# Mutating a minibinder against a rosid SGT1-like protein

Target, Protein SGT1-like from rosids: MAVELERKAGVAFIDEDYKLAVELFSKALKIRPNNAELLASRAQANIMLHDYLEAVGDAIKAIQLDPSMAKAYLRKG

Starting binder: SRVERYARMLEGLRPPMRAAAIRLVAEGARGSGASPEAIERRADEIVDSLIGWKIENEMELPPIRQLRAALQ

A model of the two together, with the target as the first chain:
Amino acid sequence: MAVELERKAGVAFIDEDYKLAVELFSKALKIRPNNAELLASRAQANIMLHDYLEAVGDAIKAIQLDPSMAKAYLRKG
Amino acid sequence: SRVERYARMLEGLRPPMRAAAIRLVAEGARGSGASPEAIERRADEIVDSLIGWKIENEMELPPIRQLRAALQ
């Protein structure tokens, strides 16, 4: 059922219901606790809520689980 | 362009995200002997990843927008 929760969280995110998105991503993460993409998705919803400590915490875990997700997204100088 | 304006908005969020990242990385590195430079480098990597992931999500292809329209 984690895939269904993830889908519903994505719908909530699109609806700009970021609190619901975080809640649904959190439920999905209880089923798949080591899913780096779910952690990254929850981090993005938390940014929209201005919960930066929560967002960064999720990003740290995602990168620890899958270092290839670390991105140097930067504008070249 | 729209991408450049969006990226500029996200860069405005960099200071608070970086502060949070430094705090959390430093807390996790307590007692490990990590240098201040290593902590800051890790924190910048985390913030860059958050910004990059956020841009990728907001620049999602039309299927995401079609789903949004269907939801009203």

All structures here are computed, and every change in binding is a model's estimate rather than a measurement.

## The binder's two interface helices

Trial 1 combines A21->W and I51->Y. A21, on the binder's first helix, rests against target V56, while I51, on the second, has no stable target contact. Here the pair sharply lowers predicted binding. The model cannot place the variant with confidence. Tryptophan may overfill the space beside V56, but either mutation could be responsible.

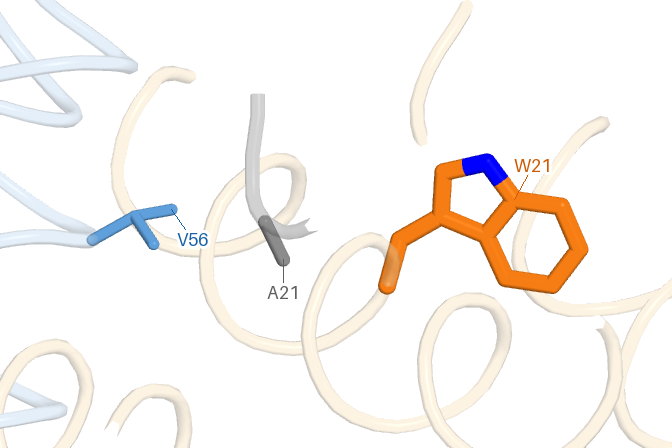
A21->W near target V56, overlaid on the parent's pose, with the old side chain gray, the new one orange and target residues blue. Here and below, any dashes link polar atoms that lie close in one sampled model; the description keeps to bonds found in a majority of the models.

Trial 2 makes E45->R and N57->D on the second helix. E45 grazes target A70 and K71, and N57 has no consistent partner. Once these are introduced, the modelled interaction weakens greatly, leaving no reliable pose. An arginine near the target's K71 could be repelled, though its effect cannot be separated from the aspartate's.

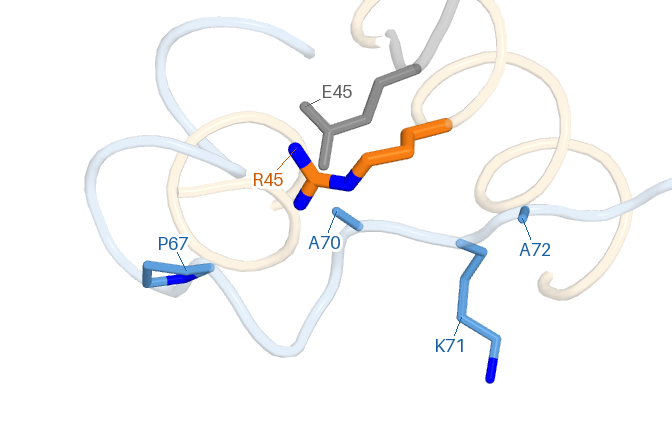
E45->R overlaid on the parent's pose, near target P67, A70, K71 and A72.

Trial 3 is A20->Q, at a first-helix alanine that lies against target Y52 and L53. What it produces is tighter predicted binding, and this variant becomes the parent. Q20 contacts target L53 and V56, and the pose shifts. Binder M17, V25 and I46 gain target V56, I60 and A59 respectively, while binder P16, M17 and A21 lose Y52, I47 and V56. The longer side chain seems to reseat the binder along this hydrophobic stretch.

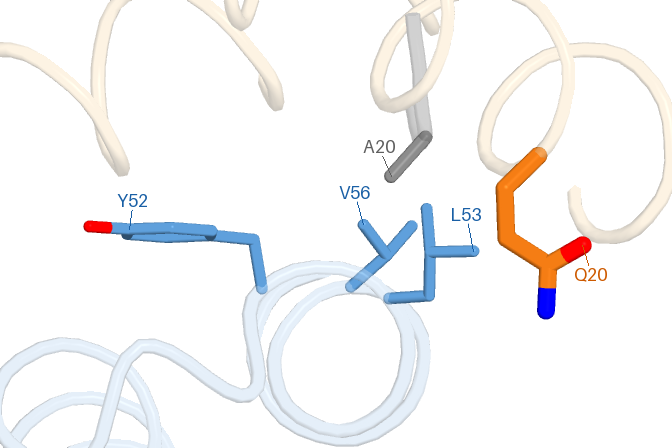
A20->Q with target Y52, L53 and V56.

## Around target Q44 and I47

Trial 4 is N57->R. In the new parent, N57 touches target F13 and M48 and hydrogen-bonds to Q44. Set against the parent, the variant is about equal in predicted binding, so it is not kept. R57 lies against target F13 and Q44 and hydrogen-bonds to S41, and several contacts slip back toward the starting arrangement. The gains and losses apparently balance.

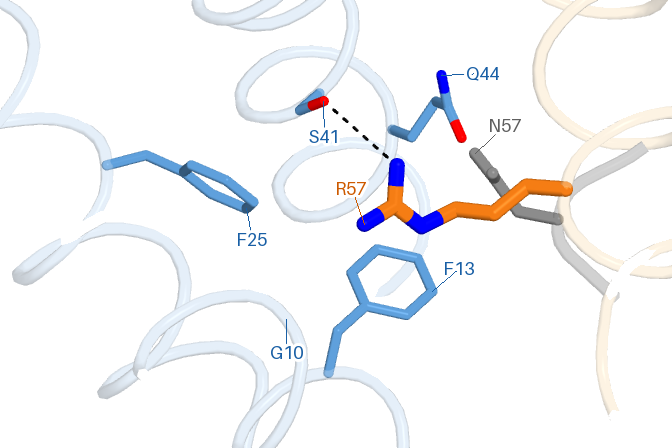
N57->R with target G10, F13, F25, S41 and Q44, the parent overlaid on the new pose.

Trial 5 pairs the reversion Q20->A with W53->Y. Q20 touches target L53 and V56, and W53, on the second helix, nestles among target A40, Q44, I47, A59, I63, M69 and K71. Should both be made, recognition of the target is expected to deteriorate severely. No trustworthy pose emerges. The pair undoes the earlier gain and shrinks a widely connected side chain, so both are suspects.

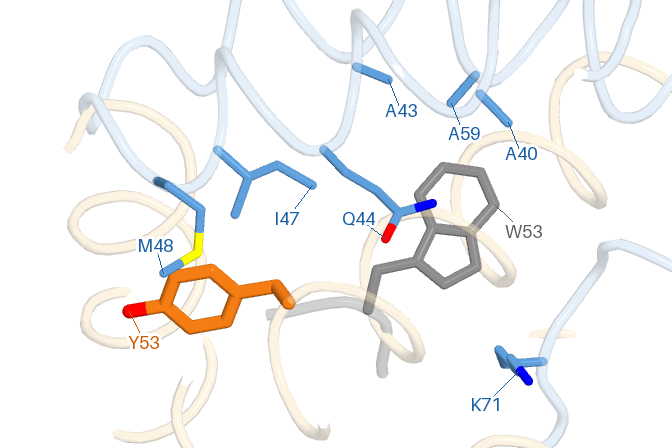
W53->Y overlaid on the parent's pose, among target residues including A40, Q44, I47 and A59.

Trial 6 makes W53->Y alone, in that same pocket. Here the mutation lowers computed binding steeply, again without a dependable pose, so tyrosine suffices for a large loss. Its single ring probably covers less of the pocket than tryptophan's fused rings, and it brings a hydroxyl into largely nonpolar surroundings.

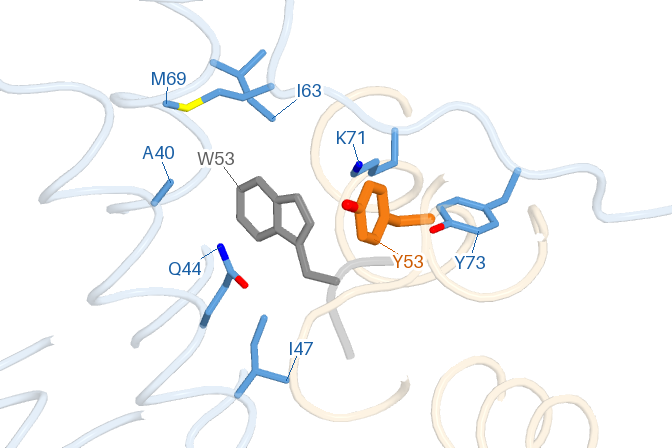
W53->Y overlaid on the parent's pose, with target A40, Q44, I47, I63, M69, K71 and Y73.

## From the rim to the middle of the interface

Trial 7 is E11->S, at a first-helix glutamate that only brushes target R75. Once it is introduced, the predicted interaction weakens drastically and the binder's placement becomes uncertain. So marginal a contact does not explain the result, although lost charge attraction or a less stable helix might contribute.

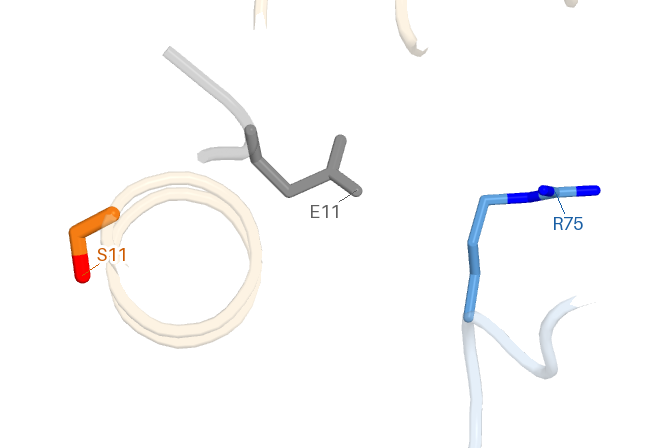
E11->S overlaid on the parent's pose, near target R75.

Trial 8 combines S49->V and K54->A on the second helix. S49 touches target A70 and hydrogen-bonds to the backbone of K71. K54 lies along target I47 and Y52 and hydrogen-bonds to the latter. What the pair produces is far weaker predicted binding, with no convincing pose. Both new side chains lack hydrogen-bonding groups, and alanine also lacks lysine's long nonpolar stem, but the trial cannot apportion the loss.

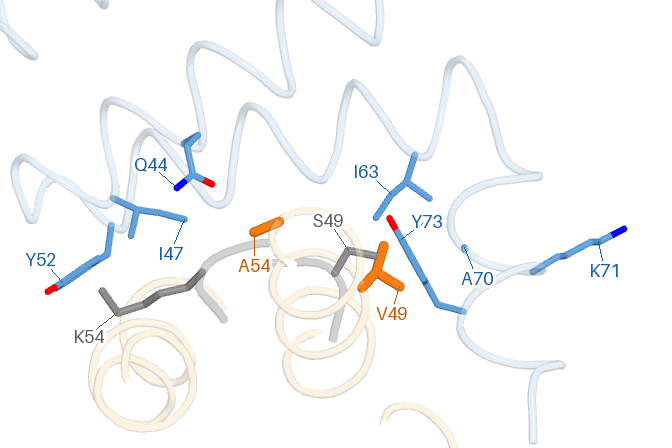
S49->V and K54->A with target residues including I47, Y52, A70 and K71.

Trial 9 is I46->A, at a second-helix isoleucine wedged against target A59, I60 and I63. Compared with the parent, the variant is far inferior in modelled binding. A46 reaches only target I60, and the pose shifts. Binder W53 loses target I47 and K71, and binder K54 stops packing against Y52, while the binder's tail picks up target G10, V11 and F13. Isoleucine's bulk likely holds the helix in register.

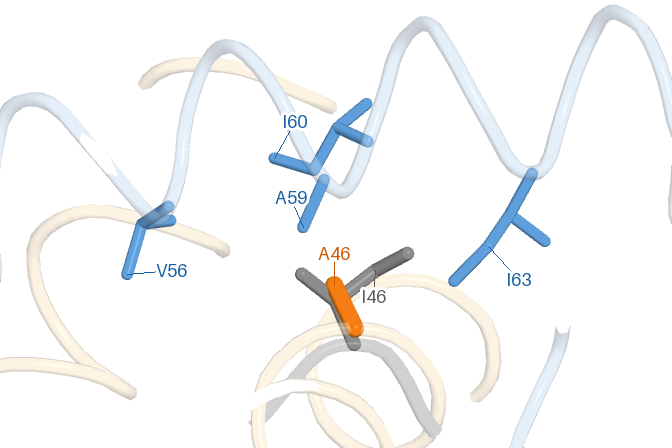
I46->A with target V56, A59, I60 and I63.

Trial 10 joins S49->V with W53->Y, replacing the serine bonded to the target's K71 backbone and the tryptophan in the pocket by target I47. Should these be made together, predicted recognition deteriorates badly, and the model settles on no clear arrangement. Tyrosine alone already does this, so the trial shows only that valine does not rescue it.

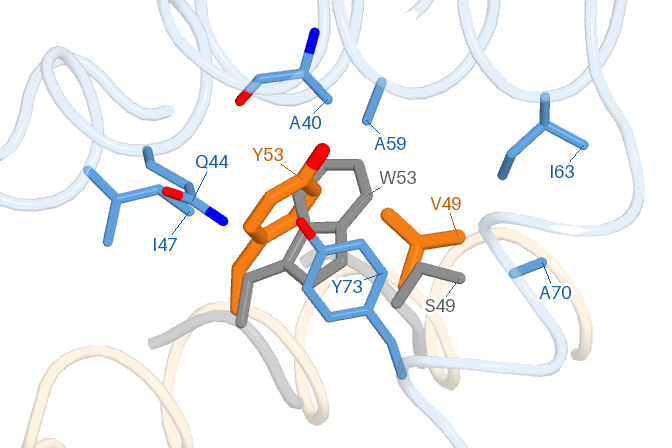
W53->Y and S49->V with target A40, Q44, I47, A59, I63, A70 and Y73.

Trial 11 makes W53->F and K54->W, at neighbors that both touch target I47, with K54 also bonded to target Y52. Here the pair greatly lowers expected binding and yields no reliable pose. Phenylalanine may underfill the pocket, or the new tryptophan may crowd the target's Y52. Neither mutation is tested alone.

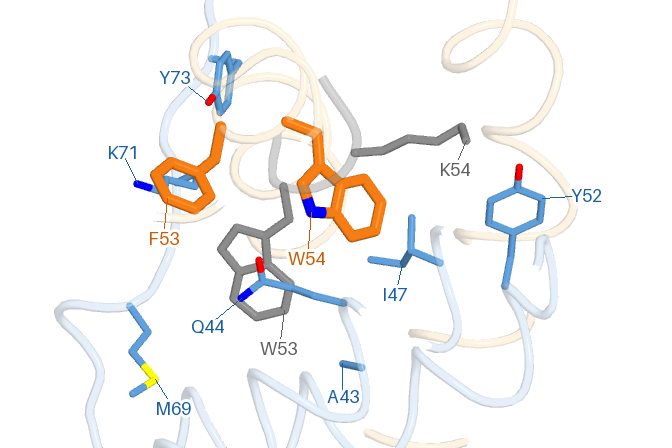
W53->F and K54->W overlaid on the parent's pose, with target residues including Q44, I47 and Y52.

## The target's stretch from Y52 to I63

Trial 12 is M17->W, at a first-helix methionine resting on target Y52 and V56. Once it is introduced, the computed interaction weakens sharply, and the complex can no longer be modelled with confidence. A flexible methionine can mold itself between these residues, where a broad, rigid ring probably cannot.

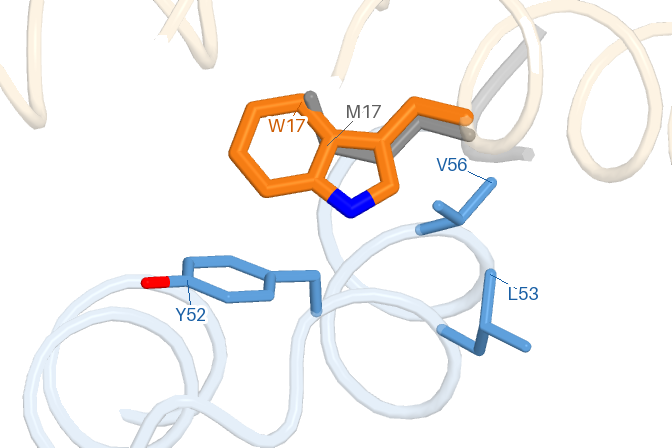
M17->W overlaid on the parent's pose, with target Y52, L53 and V56.

Trial 13 is I46->M, again replacing the isoleucine against target A59, I60 and I63. What it produces is much weaker predicted binding, without a credible pose. Methionine is hydrophobic and similar in size, so this result and the alanine one together suggest that the site needs isoleucine's compact, branched shape as well as its bulk.

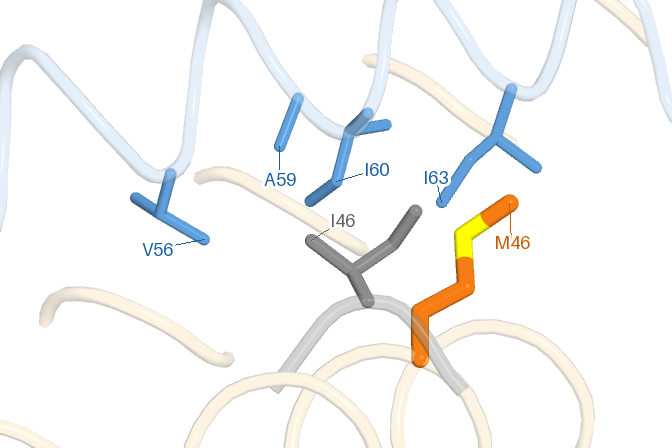
I46->M with target V56, A59, I60 and I63.

## The second helix and target Y73

Trial 14 combines S49->V and N57->R. S49 contacts target A70 and the K71 backbone, while N57 contacts target F13, M48 and Q44. Set against the parent, the variant is superior in predicted binding and becomes the new parent, retaining Q20. V49 packs against target I63, A70 and Y73, and R57 against F13 and M48. Binder W53 trades target M69 and K71 for Y73, binder E56 exchanges a salt bridge with K71 for contact with Y73, and binder E45 gains L74.

Since N57->R alone changes little, valine probably contributes by offering a nonpolar surface to these target residues. It is never tested alone, however, and may depend on the arginine. Its acceptance here also makes K54->A the likelier cause of the loss in trial 8.

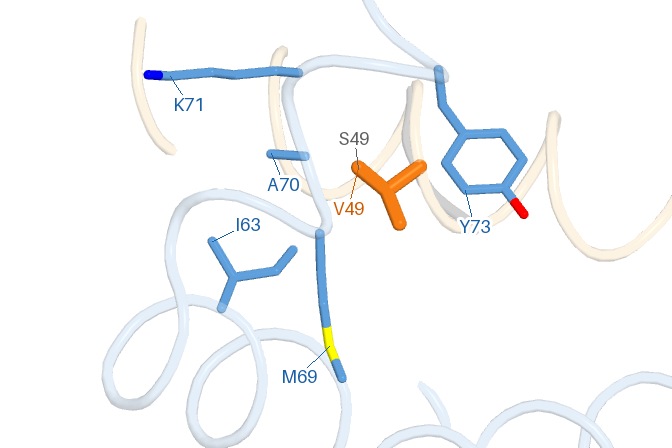
S49->V with target I63, M69, A70, K71 and Y73.

Trial 15 applies Q20->A and W53->Y to this parent, where Q20 touches target L53 and V56, and W53 sits among target A40, A43, Q44, I47, A59 and Y73. Should both be made, modelled recognition deteriorates markedly. The pose shifts, with A20 back on target Y52 and L53 and the first helix regaining several starting contacts. Y53 touches only target E37, A40 and Y73, which suggests that it slips out of the pocket, though the two mutations' effects are mixed.

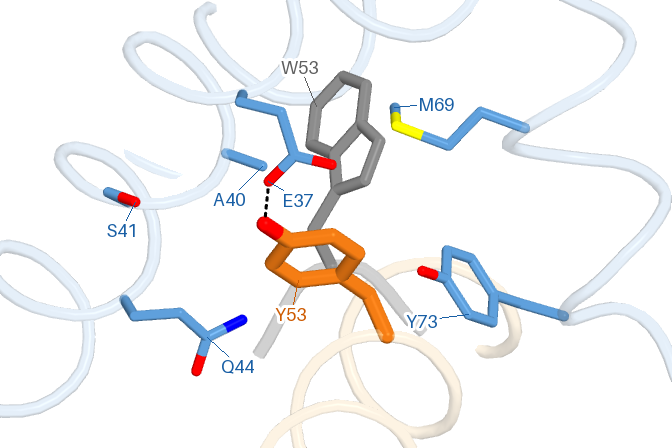
W53->Y with target E37, A40, S41, Q44, M69 and Y73, the parent overlaid on the new pose.

Trial 16 pairs W53->Y with K54->A. Both old residues touch target I47, and the lysine still hydrogen-bonds to target Y52. Here the pair lowers predicted binding heavily, leaving the pose unresolved. Shrinking both side chains plausibly uncovers the target's I47, but their separate costs are not resolved.

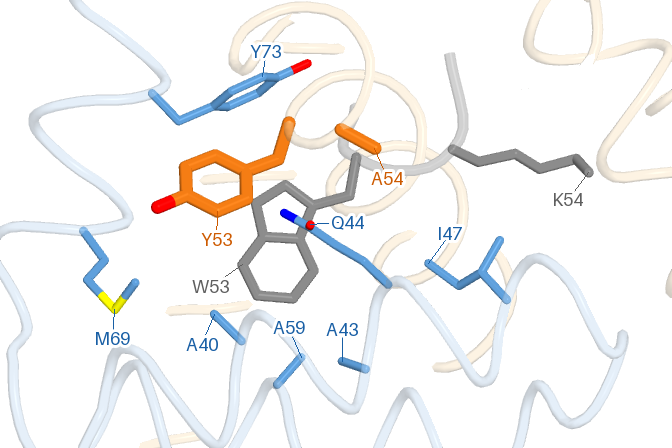
W53->Y and K54->A with target A40, A43, Q44, I47, A59, M69 and Y73.

Trial 17 makes W53->Y alone, in the pocket now bordered by target Y73. Once it is introduced, the modelled interaction weakens greatly, with no dependable pose. The preference for tryptophan thus survives the rearrangement, probably because its larger ring system still spans the pocket better.

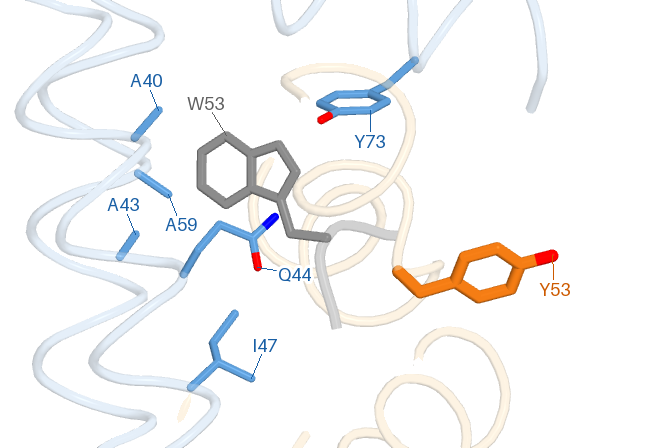
W53->Y with target A40, A43, Q44, I47, A59 and Y73.

Trial 18 is G52->S, at a second-helix glycine that just skims target Y73. What it produces is far weaker predicted binding. S52 packs against Y73, while binder I46 loses target A59. Even a small side chain may push the helix away here, though these modest contact changes hardly account for so large a drop.

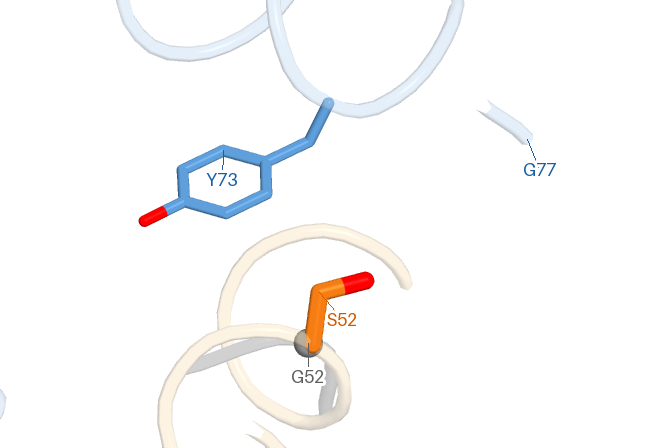
G52->S with target Y73 and G77.

## What this target wants from a binder

The best design is the trial 14 variant, carrying A20->Q, S49->V and N57->R. Its modelled interface is confident, and its predicted binding is far better than the starting binder's.

Final binder: SRVERYARMLEGLRPPMRAQAIRLVAEGARGSGASPEAIERRADEIVDVLIGWKIEREMELPPIRQLRAALQ

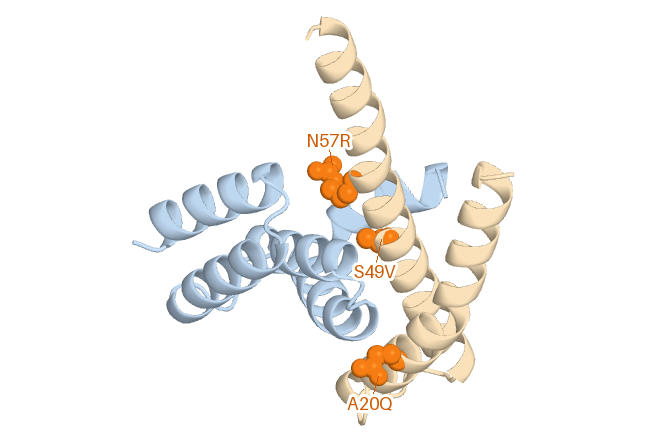
The final complex, with the target pale blue, the binder pale orange and the side chains that differ from the start as orange spheres.

The predictions favor a mostly hydrophobic interface centered on the binder's second helix. Position 53 needs tryptophan to span the pocket between target A40, I47, A59 and Y73. Position 46 favors branched isoleucine against target A59, I60 and I63, and binder L50, never mutated, covers target I47, A55, V56 and A59. Valine at 49, facing target I63, A70 and Y73, is favored together with arginine at 57, over target F13 and M48. Lysine at 54 appears worth keeping for its packing and hydrogen bond to target Y52, though it is only ever changed in pairs.

On the first helix, the predictions favor glutamine over alanine at 20, against target L53 and V56, and flexible methionine at 17, against Y52 and V56. They argue against tyrosine at 53, alanine or methionine at 46, and tryptophan at 17. They also disfavor serine in place of binder E11 or G52, so a residue that makes little contact with this target is not necessarily free to change.